Engineer: The surface our minibinder covers is a largely hydrophobic patch of helices and loops, with acidic residues on one flank and arginines on another. It belongs to a Streptomyces anti-sigma factor antagonist.

The target is: MPETHEPSAPAPAAGPTVLALPGEIDLATVPALSARLDALTARPRPDLVLDLRPTEFIDCAGLGVLCRARNRVLARRGRLRLVTDSARFLRMLRVTGLGGVFEVQPRLPDLPAGTYSRC

The starting binder is: SELRYVLLPEKGLVVYIFFEDVPEEEAEKITEFVEKEIEKLASLSPKEVKKILSKVQKRIQKELPENVLVFFAMMPKNGKPPKLMEAIFSLQN

Predicted starting complex, target first:
């Protein structure tokens, strides 16, 4: 029984964890989201992408949970990216003093090719 | 842009209102509208206010012009209205 005939892929560099956040990021939804983000950032060098394009609303609690996730990522020498092109969200970051705090981009990053043994 | 505060201290509520290119008279009317809306919370306990805070914020935001943003927050235990950044970070704990 040749269980080893399949080539073992080289251990791929883990691609980013991508989490879409549809709907509302607010006081009612933040406790569950915070627990998820704490788990996703409880590793060395977490690489997290939060897709906010389906996000319809965010309040101060939501901004706080994003700030918490960023602080956890930076403490572990990882990377946090937010994905949105929402002018309202970008204005919200500016007026709250967070304009340069987050790495924000309009589209998801290209996924690394390291999920296959060939590139 | 201009920042104003509306406080309901007995409920532990602070409301931040950001105005971008809004004339003073319109800003005063908007502030009065927000004050009237949060007075509707006067019969609720601080705990009850906390539970509905985001729903109230969302409802009020929908009635405001696009160049006006509101944020609701609970006051910290020391009773002083925080700067907005302090309020955002304090919610993490």
């Amino acid at each position: 029984m040749p269980e080893t005939h399949e080539p073992s892929a080289p251990a791929p560099a883990a691609g980013p964890t991508v989490l879409a956040l549809p709907g509302e990021i607010d006081l009612a939804t933040v406790p569950a989201l915070s627990a998820r983000l704490d788990a996703l950032t409880a590793r060395p060098r977490p690489d997290l992408v939060l897709d906010l394009r389906p996000t319809e609303f965010i309040d101060c609690a939501g901004l706080g949970v994003l700030c918490r996730a960023r602080n956890r990522v930076l403490a572990r020498r990882g990377r946090l990216r937010l994905v949105t092109d929402s002018a309202r969200f970008l204005r919200m970051l500016r007026v709250t003093g967070l304009g340069g705090v987050f790495e924000v981009q309009p589209r998801l990053p290209d996924l690394p090719a390291g999920t296959y043994s060939r590139c | 842009s201009e920042l104003r505060y509306v406080l309901l201290p007995e409920k532990g509520l602070v409301v931040y209102i950001f105005f971008e290119d809004v004339p003073e008279e319109e800003a005063e009317k908007i502030t009065e509208f927000v004050e009237k809306e949060i007075e509707k919370l006067a019969s609720l306990s601080p705990k009850e206010v906390k539970k509905i805070l985001s729903k109230v914020q969302k409802r009020i935001q929908k009635e405001l012009p696009e160049n006006v943003l509101v944020f609701f927050a609970m006051m910290p235990k020391n009773g002083k209205p925080p700067k907005l950044m302090e309020a955002i970070f304090s919610l993490q704990n």

Analyst: Every structure and binding effect here is computed, not measured. Each mutant is made from, and compared with, the template, meaning the best design so far. Replacements are always in the binder.

Engineer: L53I+A73P changes residues in helix 2 and strand 3, neither in steady contact with the target. How does binding shift, if at all?

Analyst: It is predicted to shift downward, and no reliable bound arrangement emerges. Proline removes a backbone hydrogen-bond donor and may disrupt the strand, but the replacements aren't tested separately.

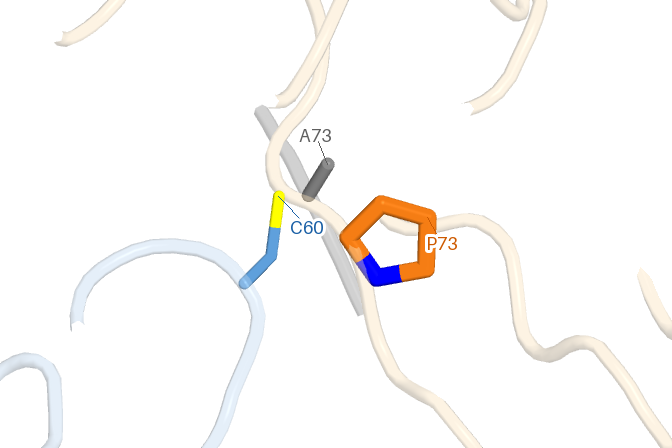
A73P near target C60, with the old side chain gray, the new one orange and the target blue. Throughout, dashed lines are the polar contacts of just the one model drawn; the text goes by what most predictions agree on, which may be fewer bonds.

Engineer: F71V alters a strand 3 ring that rests against target C60, L63, M92 and T96. True or false: it boosts affinity.

Analyst: False; predicted affinity goes down, and the binder can't be placed with confidence. Valine is probably too short to fill the ring's space.

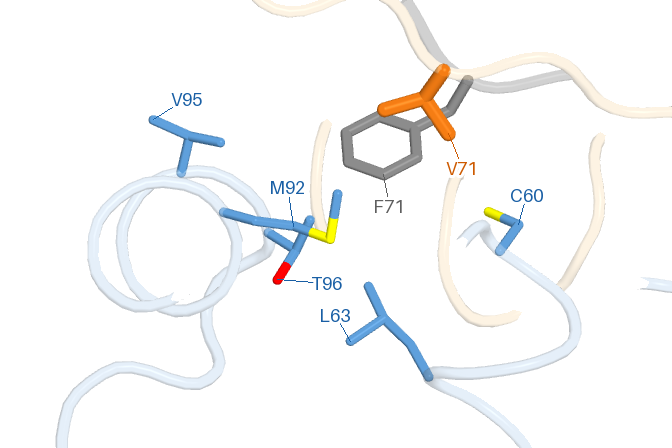
F71V among target C60, L63, M92, V95 and T96.

Engineer: S54H replaces a helix 2 serine that touches target D26 and hydrogen-bonds to D59. Tighter or looser than the template?

Analyst: Neither; computed affinity is about the same, so serine stays. Histidine lies against target D26, L27 and A28, which may offset the lost hydrogen bond.

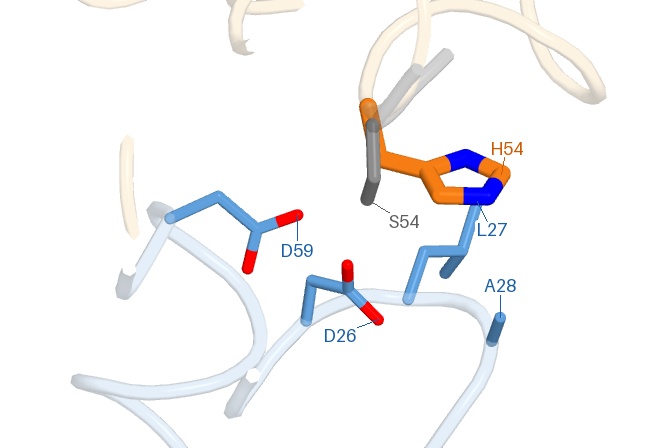
S54H beside target D26, L27, A28 and D59.

Engineer: Q92W is in helix 3, where glutamine meets target G64 and R68. What is the net effect?

Analyst: Essentially none is predicted. Tryptophan keeps those neighbors and adds target V65. Binder L69 gains target R88 while binder L91 loses target A61, so the changes may cancel.

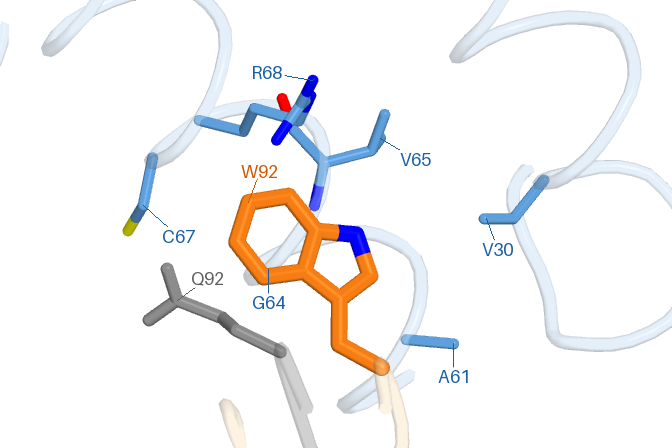
Q92W near target G64, V65 and R68, with the old binder laid onto the new pose.

Engineer: N93W replaces the terminal residue, which only grazes target R68. Would it hurt the grip?

Analyst: No, binding is expected to hold steady. Tryptophan reaches target C60 and A61, but binder L91 loses A61, suggesting that one contact substitutes for another.

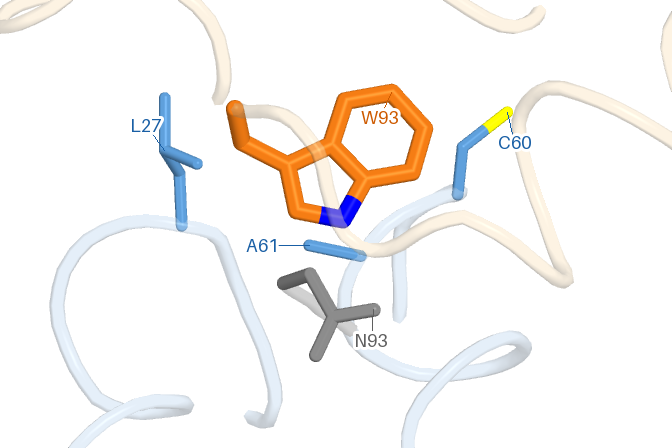
N93W near target L27, C60 and A61, with the old binder laid onto the new pose.

Engineer: L69Y changes a strand 3 leucine lying against target R91. Does binding shift?

Analyst: Not appreciably, in the prediction. Tyrosine touches target R88 and R91, hydrogen-bonding to R91 and the backbone of R88. Those bonds may only repay the cost of shedding water. The starting binder remains the template.

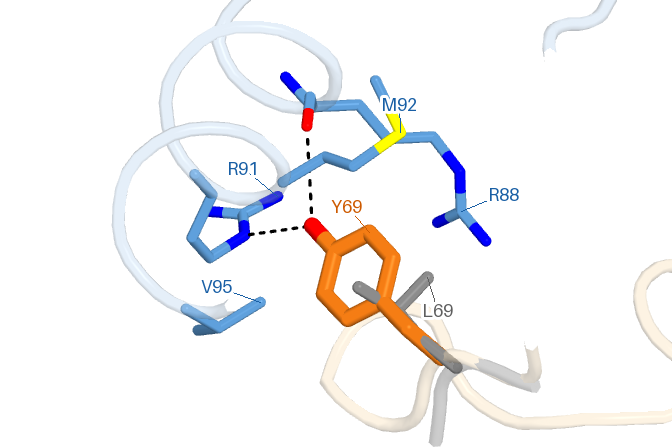
L69Y beside target R88, R91, M92 and V95.

Engineer: Take K58R+M85R. The helix 2 lysine forms a salt bridge with target E24 and touches F57; the helix 3 methionine contacts target L98. True or false: affinity rises.

Analyst: True, predicted affinity rises greatly, and this becomes the template. Binder R58 keeps the lysine's partners and adds a salt bridge to target E56, plausibly because its broad charged tip can span both acids. Binder R85 trades the L98 contact for a hydrogen bond to the backbone of target G97, and binder L69 gains target R88. This mutant alone can't apportion the credit.

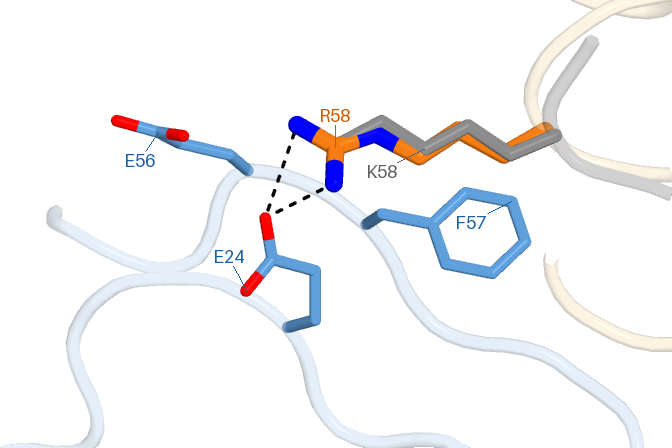
K58R with target E24, E56 and F57.

Engineer: E20R reverses a loop charge that forms salt bridges with target R91 and R94. Tighter or looser?

Analyst: Tighter, as modelled, and it joins the template. The new arginine leans on target R91, close to the like charges of R91 and R94, so charge pairing doesn't explain it. Contacts gained elsewhere may help: the backbone of binder F18 hydrogen-bonds to target R91, and binder L53 meets target L27.

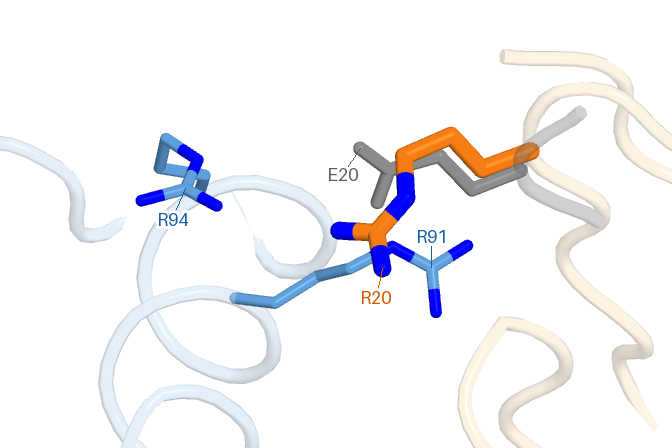
E20R with target R91 and R94.

Engineer: R85N+I88E replaces the arginine bonded to target G97 and a helix 3 isoleucine nestled against target C60, L63 and T96. What is the net effect?

Analyst: A large predicted loss, with no dependable pose. Burying glutamate in a hydrophobic patch is probably costly, and asparagine may not reach G97. Either could contribute.

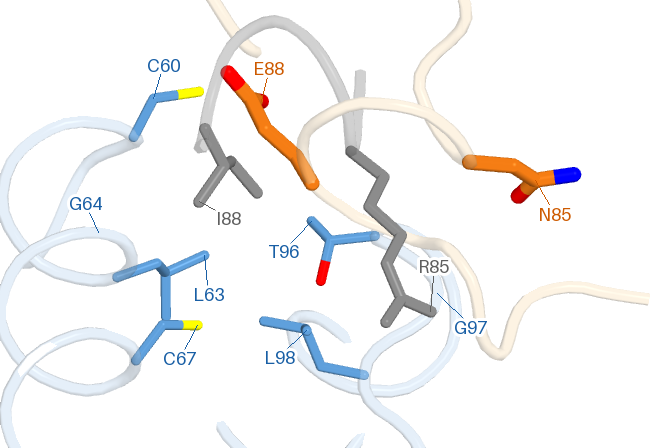
R85N+I88E laid onto the earlier pose, near target C60, L63, T96 and G97.

Engineer: I88V+F89V changes that isoleucine and its neighbor, which touches target C67. Would the grip suffer?

Analyst: Yes, it is expected to weaken. Binder V88 keeps the isoleucine's partners, but V89 has no lasting contact, and binder F18 and Q61 lose their links to target R91 and R88. Reduced hydrophobic coverage is a likely cause, though neither replacement is isolated.

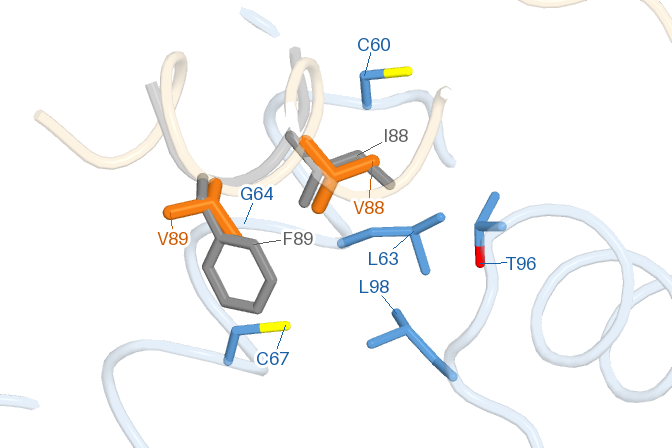
I88V+F89V near target C60, L63, C67 and T96.

Engineer: R58K restores lysine where arginine pairs with target E24 and E56 and rests on F57. Which way does binding move, if at all?

Analyst: Sharply downward, by prediction. Lysine retains E24 and F57 but loses the E56 bridge. This isolates binder position 58 and suggests that engaging both acids matters.

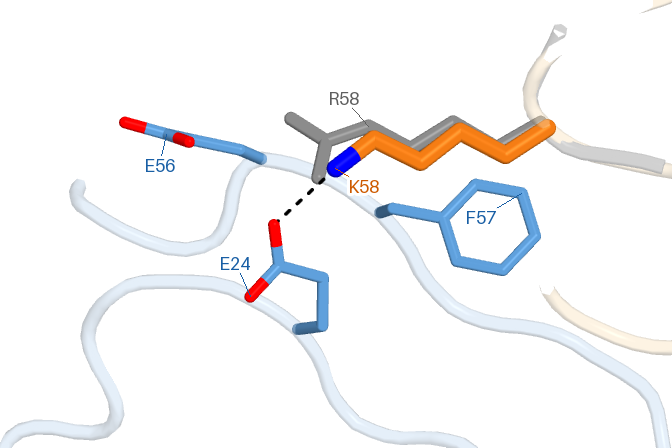
R58K with target E24, E56 and F57.

Engineer: E66W replaces a loop glutamate salt-bridged to target R88. True or false: it improves affinity.

Analyst: False; computed affinity falls steeply. Tryptophan merely brushes target R88 and R91, and binder F18 loses its backbone bond to R91. Bulk seems a poor substitute for the charge pair.

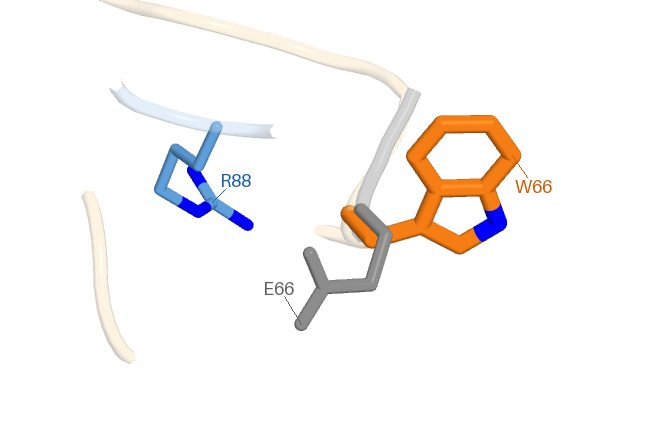
E66W beside target R88.

Engineer: F19S changes a strand 2 residue that hardly reaches target R91. Is this mutant tighter or looser?

Analyst: Far looser, in the prediction. Serine makes the same glancing contact, so direct contacts don't explain it. The neighboring F18 loses its backbone bond to target R91; perhaps the F19 ring supports the binder's fold and positions the strand.

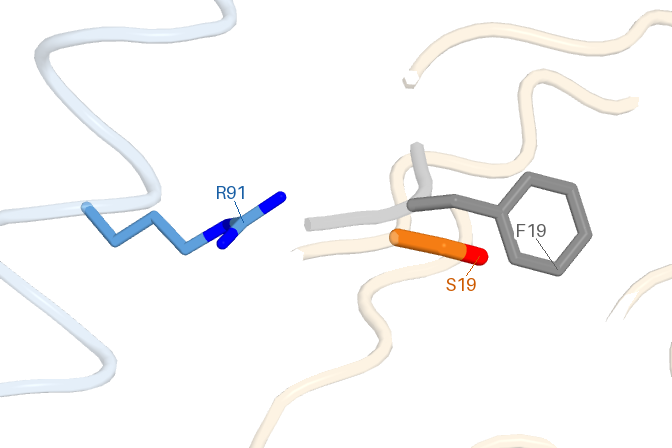
F19S near target R91.

Engineer: L84I alters a helix 3 leucine touching target C60 and T96. What is the net effect on binding?

Analyst: A predicted gain, making this the template. Isoleucine touches the same residues. Binder Q92 gains a hydrogen bond to the backbone of target R68, while binder Q61 leaves target R88. The different branching may seat the helix better.

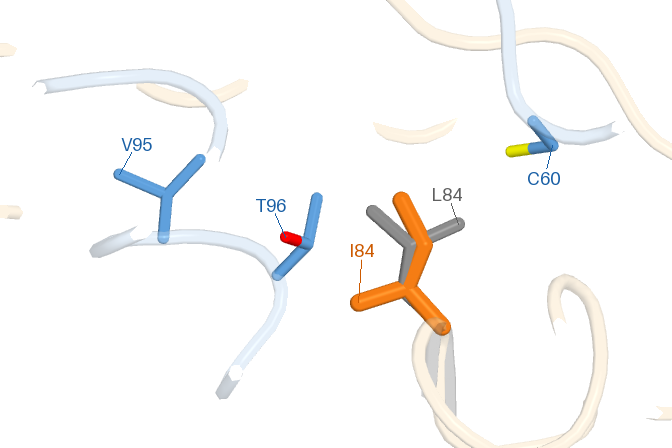
L84I with target C60, V95 and T96.

Engineer: R85E+I88Y replaces the arginine at target G97 and the isoleucine against target C60, L63 and T96. Would it hurt binding?

Analyst: Yes, predicted binding weakens severely, and no convincing complex forms. Glutamate can't donate the arginine's hydrogen bond, and tyrosine may crowd the patch, but their effects can't be separated.

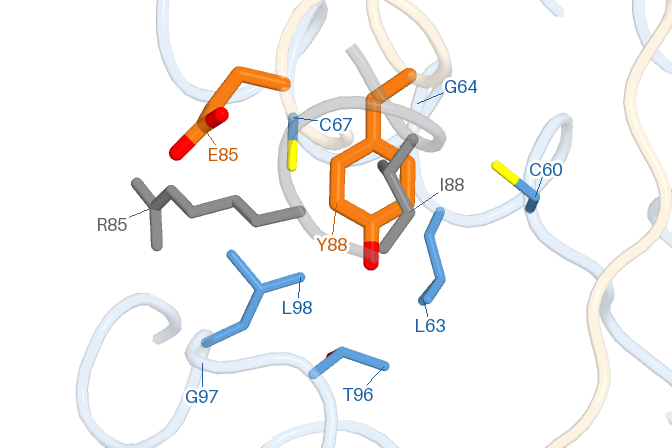
R85E+I88Y near target C60, L63, T96 and G97.

Engineer: F71L changes the ring that now contacts target C60, M92 and T96. How does binding respond?

Analyst: It is computed to shift far downward. Leucine meets target D59, C60 and M92 but misses T96. Binder S54 exchanges its hydrogen bonds to target L27 and D59 for one to D26, and binder L69 loses target R91. As with valine, a smaller hydrophobic side chain apparently can't reproduce the ring's fit.

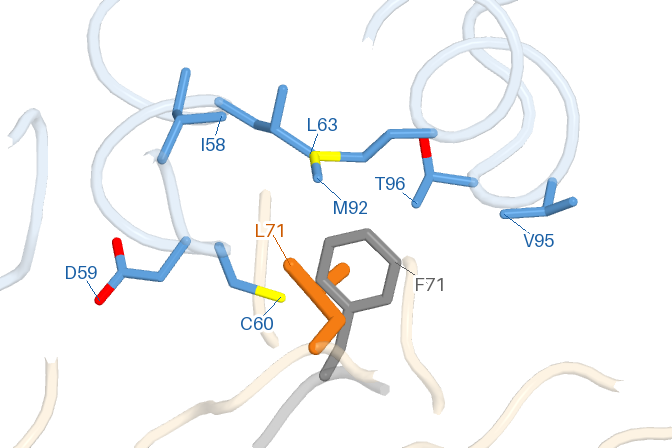
F71L among target D59, C60, M92 and T96.

Engineer: R85L on its own replaces the arginine bonded to the backbone of target G97. True or false: affinity increases.

Analyst: False; modelled affinity drops greatly. Leucine finds no stable contact and the pose moves, with binder F18 sliding from target V95 to T96. The arginine's hydrogen bond probably helps anchor this edge.

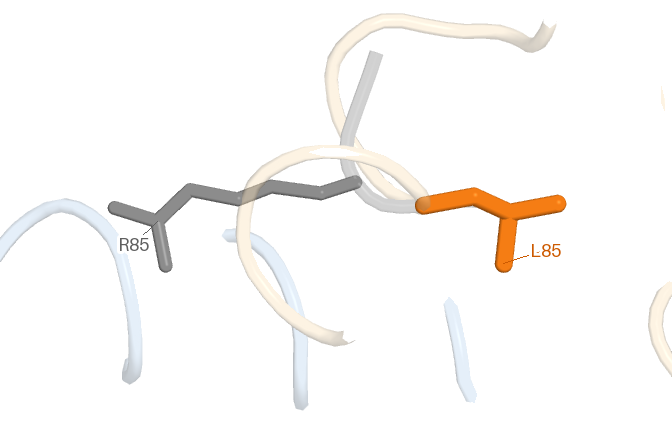
R85L with the old binder laid onto the new pose and no target residue close enough to draw.

Engineer: L69Q+F71I changes a leucine now against target R88, R91 and M92, and the ring against target C60, M92 and T96. Tighter or looser?

Analyst: Much looser by prediction, with no trustworthy placement. That fits the other losses at binder position 71, although polar glutamine at 69 may also contribute.

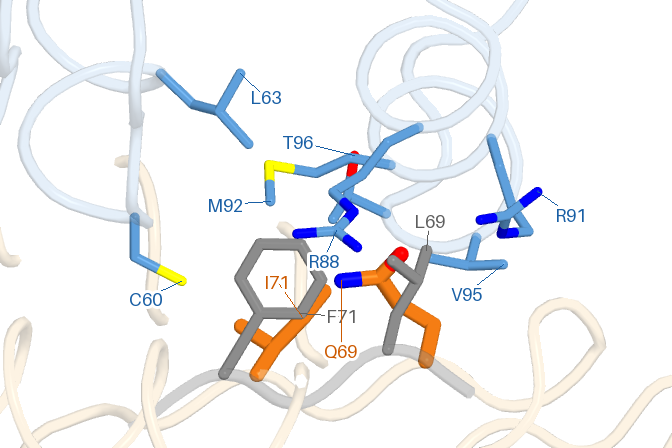
L69Q+F71I near target C60, R88, R91, M92 and T96.

Engineer: Q57K replaces a helix 2 glutamine resting on target F57. What is the net result?

Analyst: A large loss in predicted binding. Lysine keeps F57 and forms salt bridges with target D26 and D59, yet binder S54 loses its D26 contact and its bond to the backbone of target L27. Binder R20 also loses its packing against target R91. The new bridges may disturb more than they add.

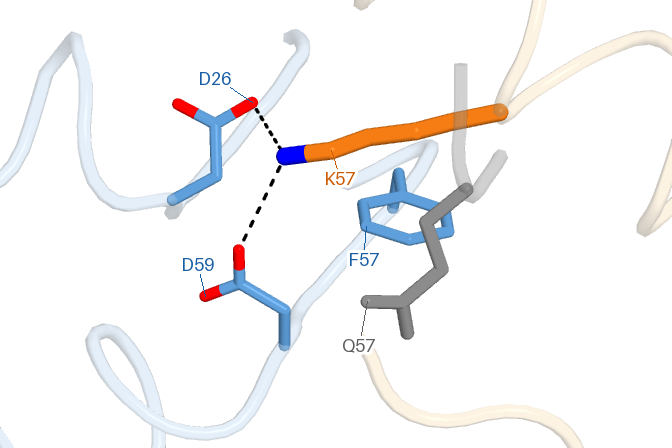
Q57K near target D26, F57 and D59, with the old binder laid onto the new pose.

Engineer: Which design comes out best overall?

Analyst: The one carrying E20R+K58R+L84I+M85R, predicted to bind far better than the start. Its sequence is: SELRYVLLPEKGLVVYIFFRDVPEEEAEKITEFVEKEIEKLASLSPKEVKKILSKVQRRIQKELPENVLVFFAMMPKNGKPPKIREAIFSLQN

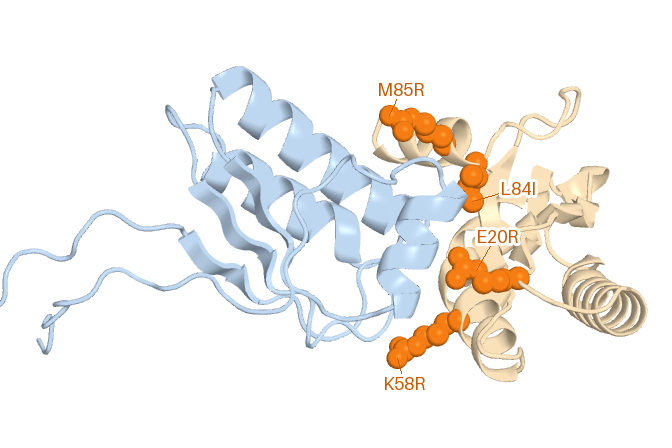
The final complex, with the target pale blue, the binder pale orange and side chains that differ from the start as orange spheres.

Engineer: So what does this target want from a binder?

Analyst: The predictions favor closely fitted hydrophobic side chains over target C60, L63, M92 and T96: phenylalanine at binder position 71 and isoleucines at 84 and 88, with F89 covering target C67. The evidence for 88 and 89 comes only from paired replacements.

Around that center, they favor binder R58 bridging target E24 and E56, binder R85 reaching the backbone of target G97, and glutamate at binder position 66. They also prefer glutamine to lysine at binder position 57, and arginine to glutamate at 20, so charge matching alone is an unreliable guide.

They argue against shrinking binder F71 or F19 and, less certainly, against proline in strand 3 or a charged or bulky residue at 88. Larger rings at binder positions 54, 69, 92 and 93 are tolerated, but bring no predicted gain.